# Nanobody mutations against a Brassicaceae MATH domain-containing protein

Target sequence, possibly a single domain of the protein: MASDFSLKNQQLRNAYMGVLLNLIMTLCQSPKELTMDDLNKADRTVLDLTKAGFKLHWLRQKLDEAFMKKEKKREIRAQIRLLEEKVKKRKLSLSDLESDLKKQKDAALATETSFDFCDIV

Starting nanobody, numbered sequentially along the chain: QVQLVETGGGLVQAGGSLRLSCVASGGTDSINSFGWFRQAPGKERDFVAGIRWGSGSTYYQDSVKGRFTISRDNAKNTVYLQMNSLKPEDTAVYYCKADLGGSFSDDDDDAVWGRGTLVTVSS

Computed backbone of the complex, before any changes:
């Protein structure tokens, strides 16, 4: 009979407290932008801790703000990719136009060299 | 594969209300979140509101807080956007987006988009 109710409850609470502290360190002390995967894992962790009885309204609010900011950044990045594709397309169109110009210059030169007055005779 | 269909758009007077629906089908167990986005004529698409599928947490663009409410019905695989106190500035095509699970990237590689529904708010 190695354990009692008080010891089991304390060990469980210590494990949950460790999870909470690690989550706080990840969300609040990281100098780098969190990834969507980081936020998804945090969301599941906050849900589990809330079910275990922790009162985490403040952390839920911070997480919700992080999700909102992440969504806005993803839209900005999508717009950047759209603009990069437009630039690439314009460069290809410019290259095609330069090729067409060269073809016309070459054709004009060939007309000059193919005409010989002496061949008329 | 996951498909999204938006309904509920239309013409409404300023101050009025609309409720948009987004019905998801196919492979929906992989969805981590839903979001509503909008694109006004001549403008970039912008985030409106989102909901985490597991936790049910909601988050909103500042300009719609207090006026718009995102909600879900898991049994119907449907996400709603209740839009109250509508303004002419809310005129846009509204898109539903679903983020699928497992992505490590900030890119929308695994995201699915609906075709959009037009909301017009007249003065």
């Amino acid at each position: 009979m190695a354990s009692d109710f008080s010891l089991k409850n304390q060990q469980l609470r210590n494990a949950y407290m460790g999870v909470l502290l690690n989550l706080i360190m990840t969300l609040c002390q990281s100098p780098k932008e969190l990834t969507m995967d980081d936020l998804n894992k945090a969301d599941r962790t906050v849900l589990d801790l809330t079910k275990a009885g922790f009162k985490l309204h403040w952390l839920r609010q911070k997480l919700d703000e992080a999700f909102m900011k992440k969504e806005k950044k993803r839209e900005i990045r999508a717009q950047i990719r759209l603009l990069e594709e437009k630039v690439k397309k314009r460069k290809l169109s410019l290259s095609d136009l330069e090729s067409d110009l060269k073809k016309q210059k070459d054709a004009a030169l060939a007309t000059e060299t193919s005409f010989d007055f002496c061949d008329i005779v | 594969q996951v498909q999204l269909v938006e309904t509920g758009g239309g013409l409404v007077q300023a101050g009025g209300s609309l409720r948009l629906s987004c019905v998801a089908s196919g492979g929906t167990d992989s969805i981590n979140s839903f979001g509503w986005f909008r694109q006004a004529p001549g403008k970039e698409r912008d985030f409106v509101a989102g909901i985490r599928w597991g936790s049910g947490s909601t988050y909103y663009q500042d300009s719609v807080k207090g006026r718009f409410t995102i909600s879900r019905d898991n049994a119907k695989n449907t996400v709603y956007l209740q839009m109250n106190s509508l303004k002419p500035e809310d005129t846009a095509v509204y898109y539903c987006k679903a983020d699928l699970g497992g992505s490590f990237s900030d890119d929308d590689d695994d995201a699915v988009w609906g075709r959009g529904t037009l909301v017009t708010v007249s003065s």

All structures and binding outcomes here were computed, not measured.

## S57N

The CDR2 mutation S57N was predicted to weaken binding greatly. The serine had hydrogen bonded to the target's R60 and D64, and with asparagine no reliable pose emerged. Asparagine can also form hydrogen bonds, so its extra bulk may have been the problem.

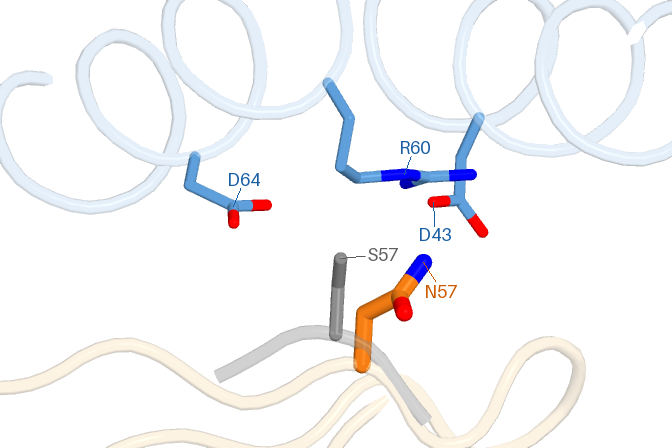
S57N near target D43, R60 and D64, with the old side chain gray, the new one orange and target residues blue. In every panel, a dashed line is a polar contact in that particular model; the description keeps to bonds found in a majority of the models.

## Y59M

Y59M, also in CDR2, ranked far below the baseline. The tyrosine had packed against the target's D64, F67 and M68, whereas the methionine variant could not be placed with confidence. A flexible chain is probably a poor substitute for a broad, rigid ring.

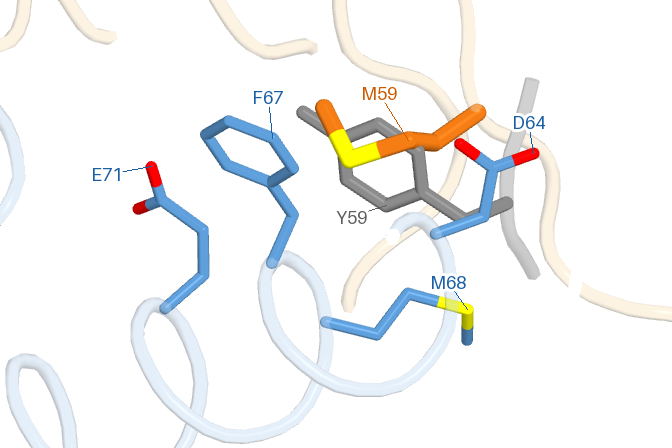
Y59M beside target D64, F67, M68 and E71.

## S57G, T58E, Y59N and D106V

Together, S57G, T58E, Y59N and D106V were predicted to bind far worse. Nanobody T58 had only grazed target D64, but the other positions supplied hydrogen bonds, aromatic packing and a salt bridge. The pose became uncertain, and this variant alone could not apportion the blame.

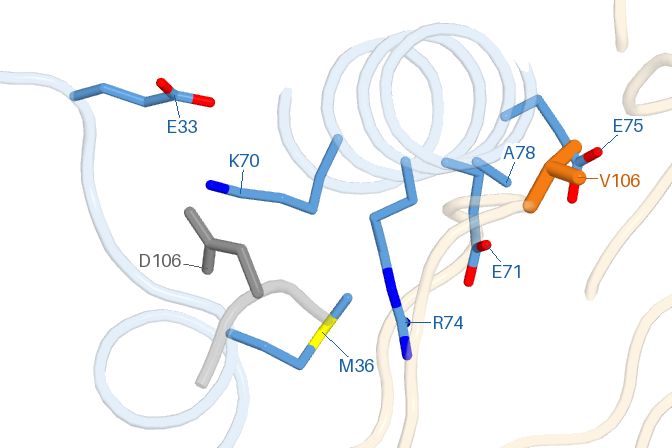
D106V from the combined variant, overlaid on the earlier pose near target M36, K70 and R74.

## D106V

By itself, D106V in CDR3 also ranked far lower. The aspartate had formed a salt bridge with target K70 and a hydrogen bond to the backbone of M36, while its own backbone bonded to R74. Valine's side chain can make neither of the first two interactions, and no dependable pose remained.

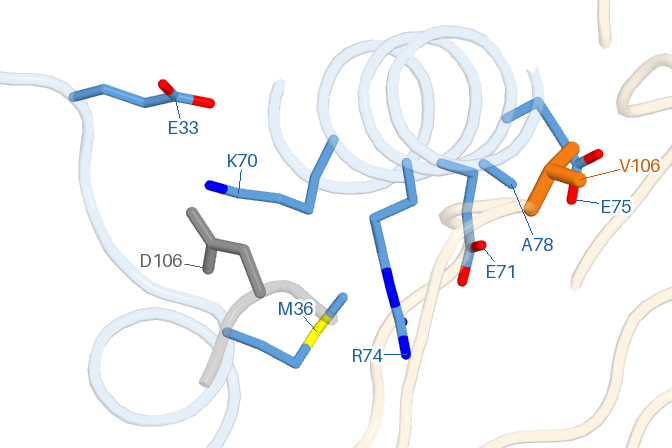
D106V alone, overlaid on the earlier pose near target M36, K70 and R74.

## D106S

D106S was predicted to bind much more weakly, again without a trustworthy pose. Serine is polar but short and neutral, which suggests that pairing with target K70 called for aspartate's charge or reach.

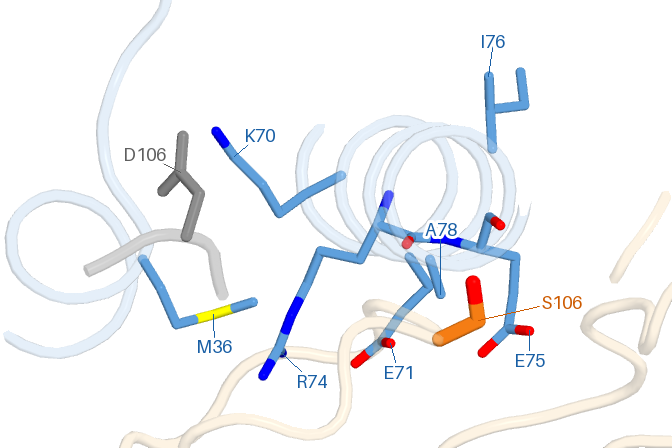
D106S overlaid on the earlier pose near target M36, K70 and R74.

## F34Y

F34Y in CDR1 was predicted to strengthen binding and became the baseline. Neither ring touched the target consistently, so the contacts did not explain the gain. The added hydroxyl may have acted within the nanobody.

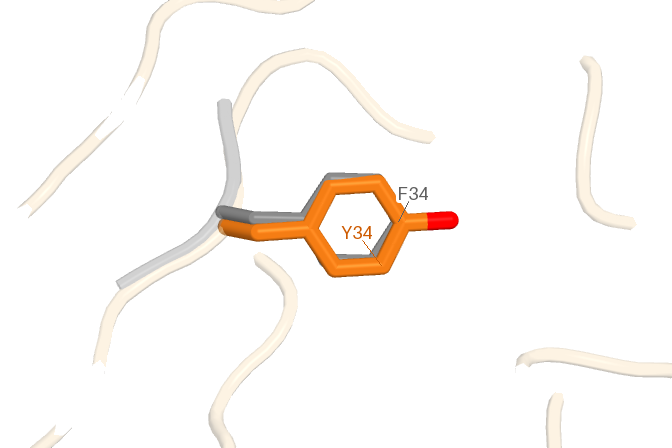
F34Y, with no target residue close enough to draw.

## S55V

The CDR2 variant S55V was far inferior by the score. Serine had hydrogen bonded to target D43; valine bonded to it through the backbone and packed against D43, V46 and R60. The pose shifted, bringing CDR1 against target N40 and R44 but breaking framework contacts with E75 and Q79. A branched, nonpolar side chain apparently suited the original arrangement poorly.

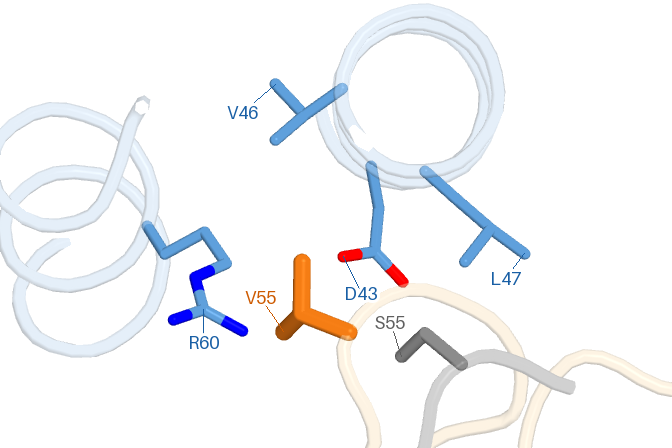
S55V among target D43, V46, L47 and R60.

## D108G

D108G in CDR3 was predicted to weaken binding sharply, and left the pose unresolved. The aspartate had formed a salt bridge with target R74 while lying near the like-charged E75. Losing that bridge, or loosening the loop with glycine, probably outweighed any relief from repulsion.

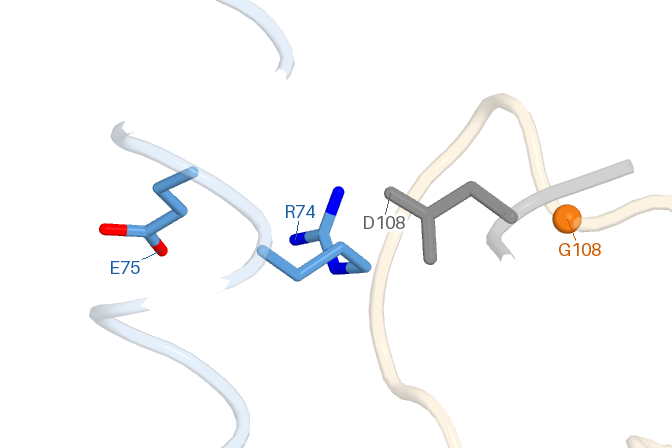
D108G near target R74 and E75.

## S33A

S33A in CDR1 ranked much lower. Neither residue made a lasting target contact, yet the nanobody adopted a different pose. The contacts offered no explanation, though the hydroxyl may have helped shape the loop.

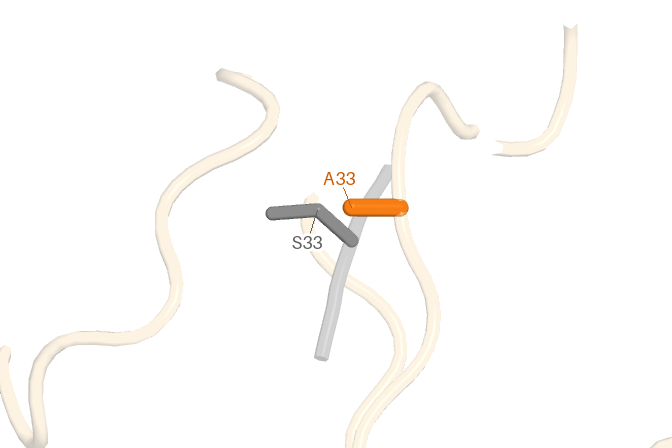
S33A, with no target residue within drawing range.

## D106F

With D106F, the nanobody was predicted to bind far more weakly. In the current baseline, the aspartate paired with both K70 and R77 of the target, packed on T35 and kept its hydrogen bonds to M36 and R74. Phenylalanine held no steady contact, and the pose moved, trading framework contacts for CDR1 contacts with target N40 and R44. Like valine and serine, it lacked the negative charge this basic patch seems to need.

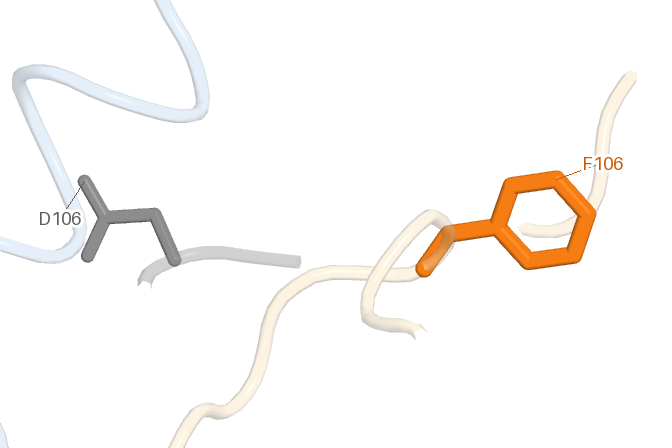
D106F, with the old binder overlaid on the new pose and no target residue near enough to draw.

## G54L

G54L in CDR2 was predicted to bind more tightly and joined F34Y in the baseline. Glycine had only brushed target L47, while leucine packed against both L47 and R44. The gain plausibly came from covering nonpolar surface, including the hydrocarbon stretch of the arginine.

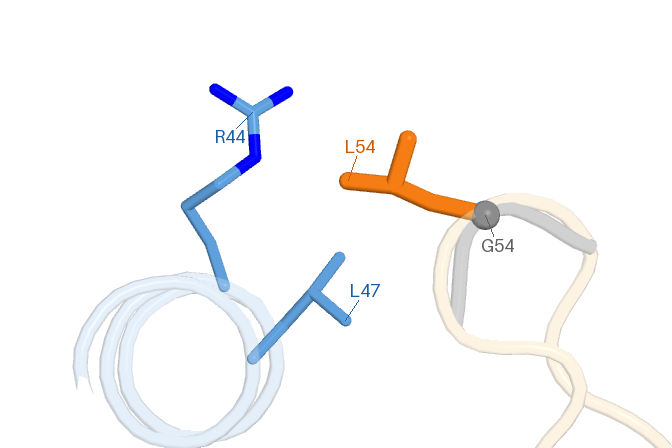
G54L beside target R44 and L47.

## S55I

S55I ranked far lower than the baseline. Isoleucine removed the hydroxyl that had bonded to target D43, and no convincing pose was found. As with valine, nonpolar bulk seemed unwelcome next to that carboxylate.

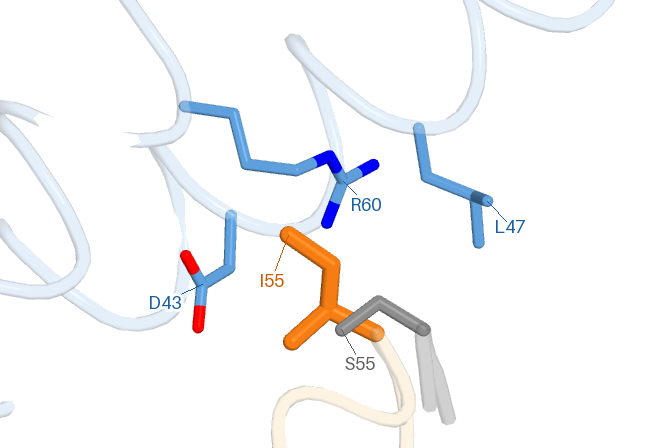
S55I near target D43, L47 and R60.

## Y59F

Y59F was predicted to bind much worse. Phenylalanine still packed on the target's D64, F67 and M68, but the pose shifted. Nanobody R52 gained a salt bridge with target D43, while framework contacts with E75 and Q79 disappeared. The ring alone was apparently insufficient, although the contacts revealed no specific role for tyrosine's hydroxyl.

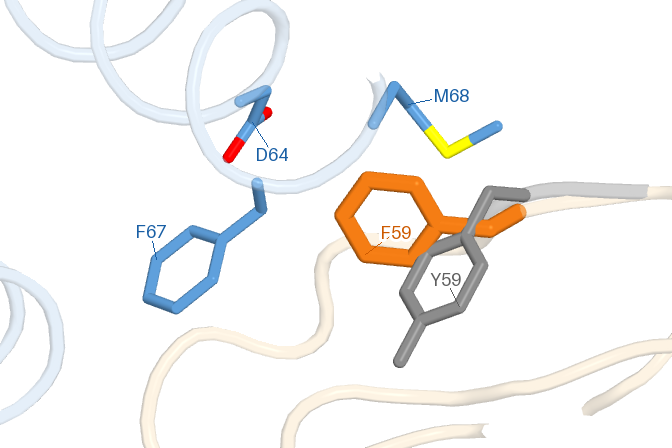
Y59F near target D64, F67 and M68, with the old binder overlaid on the new pose.

## D107N

D107N in CDR3 was predicted to weaken binding. Asparagine kept the backbone hydrogen bond to target R74 but lost the salt bridge with R81. Because the two side chains are so similar in shape, the missing charge was the likely cause.

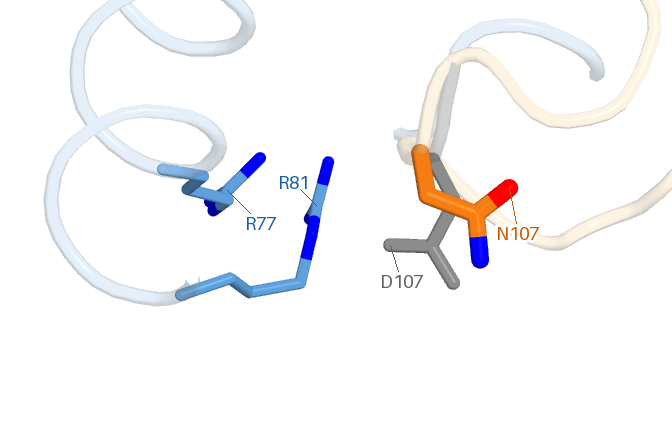
D107N near target R77 and R81.

## S57Q

S57Q was greatly inferior by the score. Serine had packed on target R60 and hydrogen bonded to D64, whereas glutamine gave no credible pose. This echoed asparagine and suggested little room for a larger polar group.

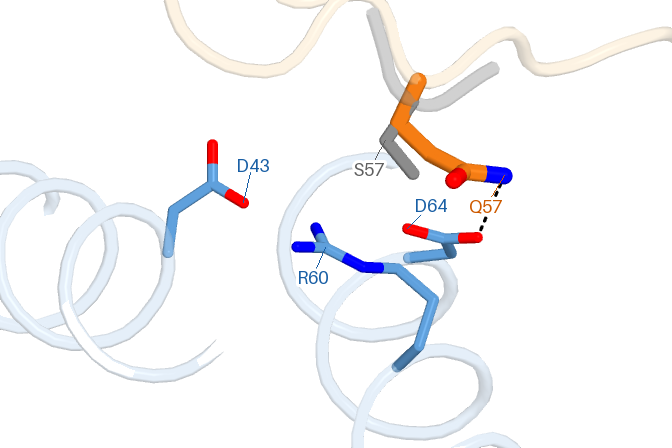
S57Q near target D43, R60 and D64.

## W53S, G101S, S103G and F104E

The combination of W53S in CDR2 with G101S, S103G and F104E in CDR3 ranked higher and became the baseline. Positions 53 and 101 made no regular target contact before or after. The new G103 lightly touched target M36 and D37, and E104 skimmed D37 as phenylalanine had. These faint contacts did not account for the gain, and no single mutation could be credited.

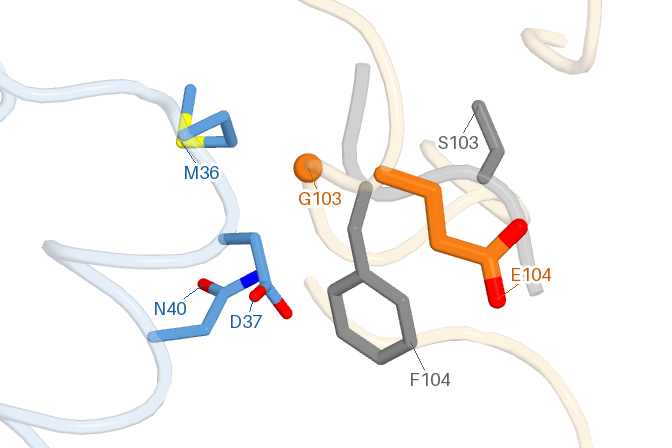
F104E and S103G near target M36, D37 and N40.

## K97N

K97N in CDR3 was predicted to bind more weakly. Lysine had formed a salt bridge with target E71, despite sitting near the positive R74, and asparagine kept no stable contact. Nanobody D106 also lost its hydrogen bonds to target M36 and R74, although new contacts appeared in CDR1 and CDR2. The lysine may have helped hold CDR3 in place.

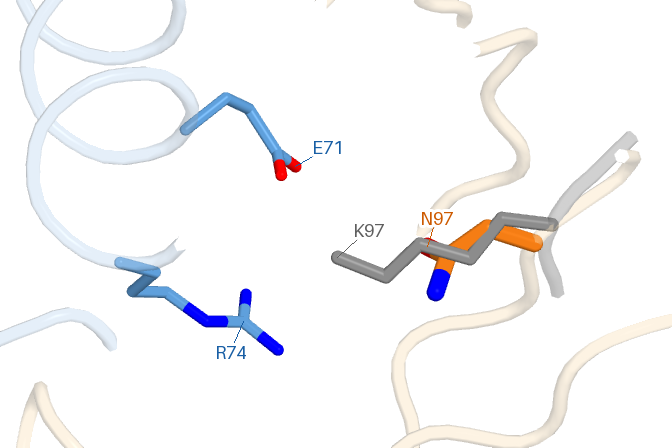
K97N near target E71 and R74.

## R52T

R52T in CDR2 ranked far lower. Arginine had hydrogen bonded to target N40 and packed on D43 and F67; threonine kept that packing but bonded to D43 instead. Despite new hydrogen bonds elsewhere, the framework lost its salt bridges with target K72 and E75, and nanobody L54 left target L47. Arginine's long reach may have helped seat the whole interface.

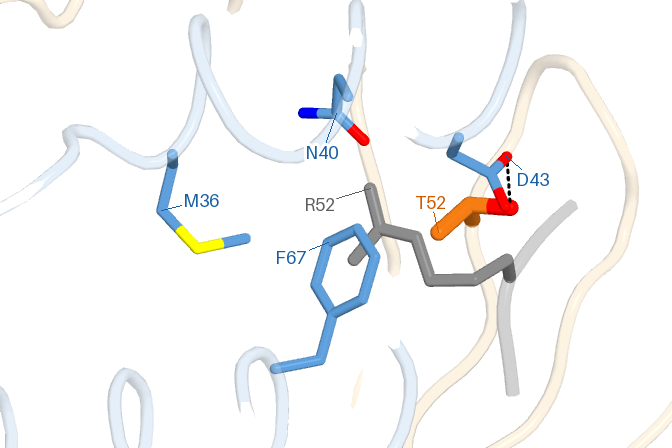
R52T among target M36, N40, D43 and F67.

## The final design and what the target wants

The best design carried F34Y, W53S, G54L, G101S, S103G and F104E. It ranked far higher than the starting nanobody, with a moderately confident predicted interface.

Final sequence: QVQLVETGGGLVQAGGSLRLSCVASGGTDSINSYGWFRQAPGKERDFVAGIRSLSGSTYYQDSVKGRFTISRDNAKNTVYLQMNSLKPEDTAVYYCKADLSGGESDDDDDAVWGRGTLVTVSS

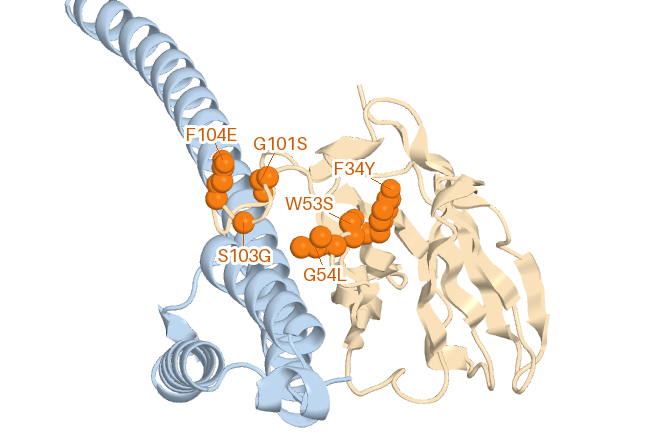
The final complex, with the target pale blue, the binder pale orange and side chains that differ from the start as orange spheres.

The predictions favor complementary charges in CDR3 against this largely helical surface. The nanobody's D106 pairs with target K70 and R77, D107 with R81, D108 with R74, and K97 with E71. Every neutral replacement tried at these positions ranked lower.

In CDR2, they favor a long arginine at 52 reaching target N40, a nonpolar leucine at 54 against R44 and L47, small serines at 55 and 57 bonding to D43 and D64, and tyrosine at 59 over F67 and M68. In CDR1, serine at 33 and tyrosine at 34 are preferred without steady target contact.

The nanobody's framework F37, E44, R45, D46 and F47 meet the target from M68 to Q79. They were never mutated, but several lower-ranking variants lost some of these contacts. The predictions argue against giving them up for contacts elsewhere, neutralizing the CDR3 salt bridges, enlarging the serines at 55 and 57, or replacing the tyrosine at 59, even with phenylalanine.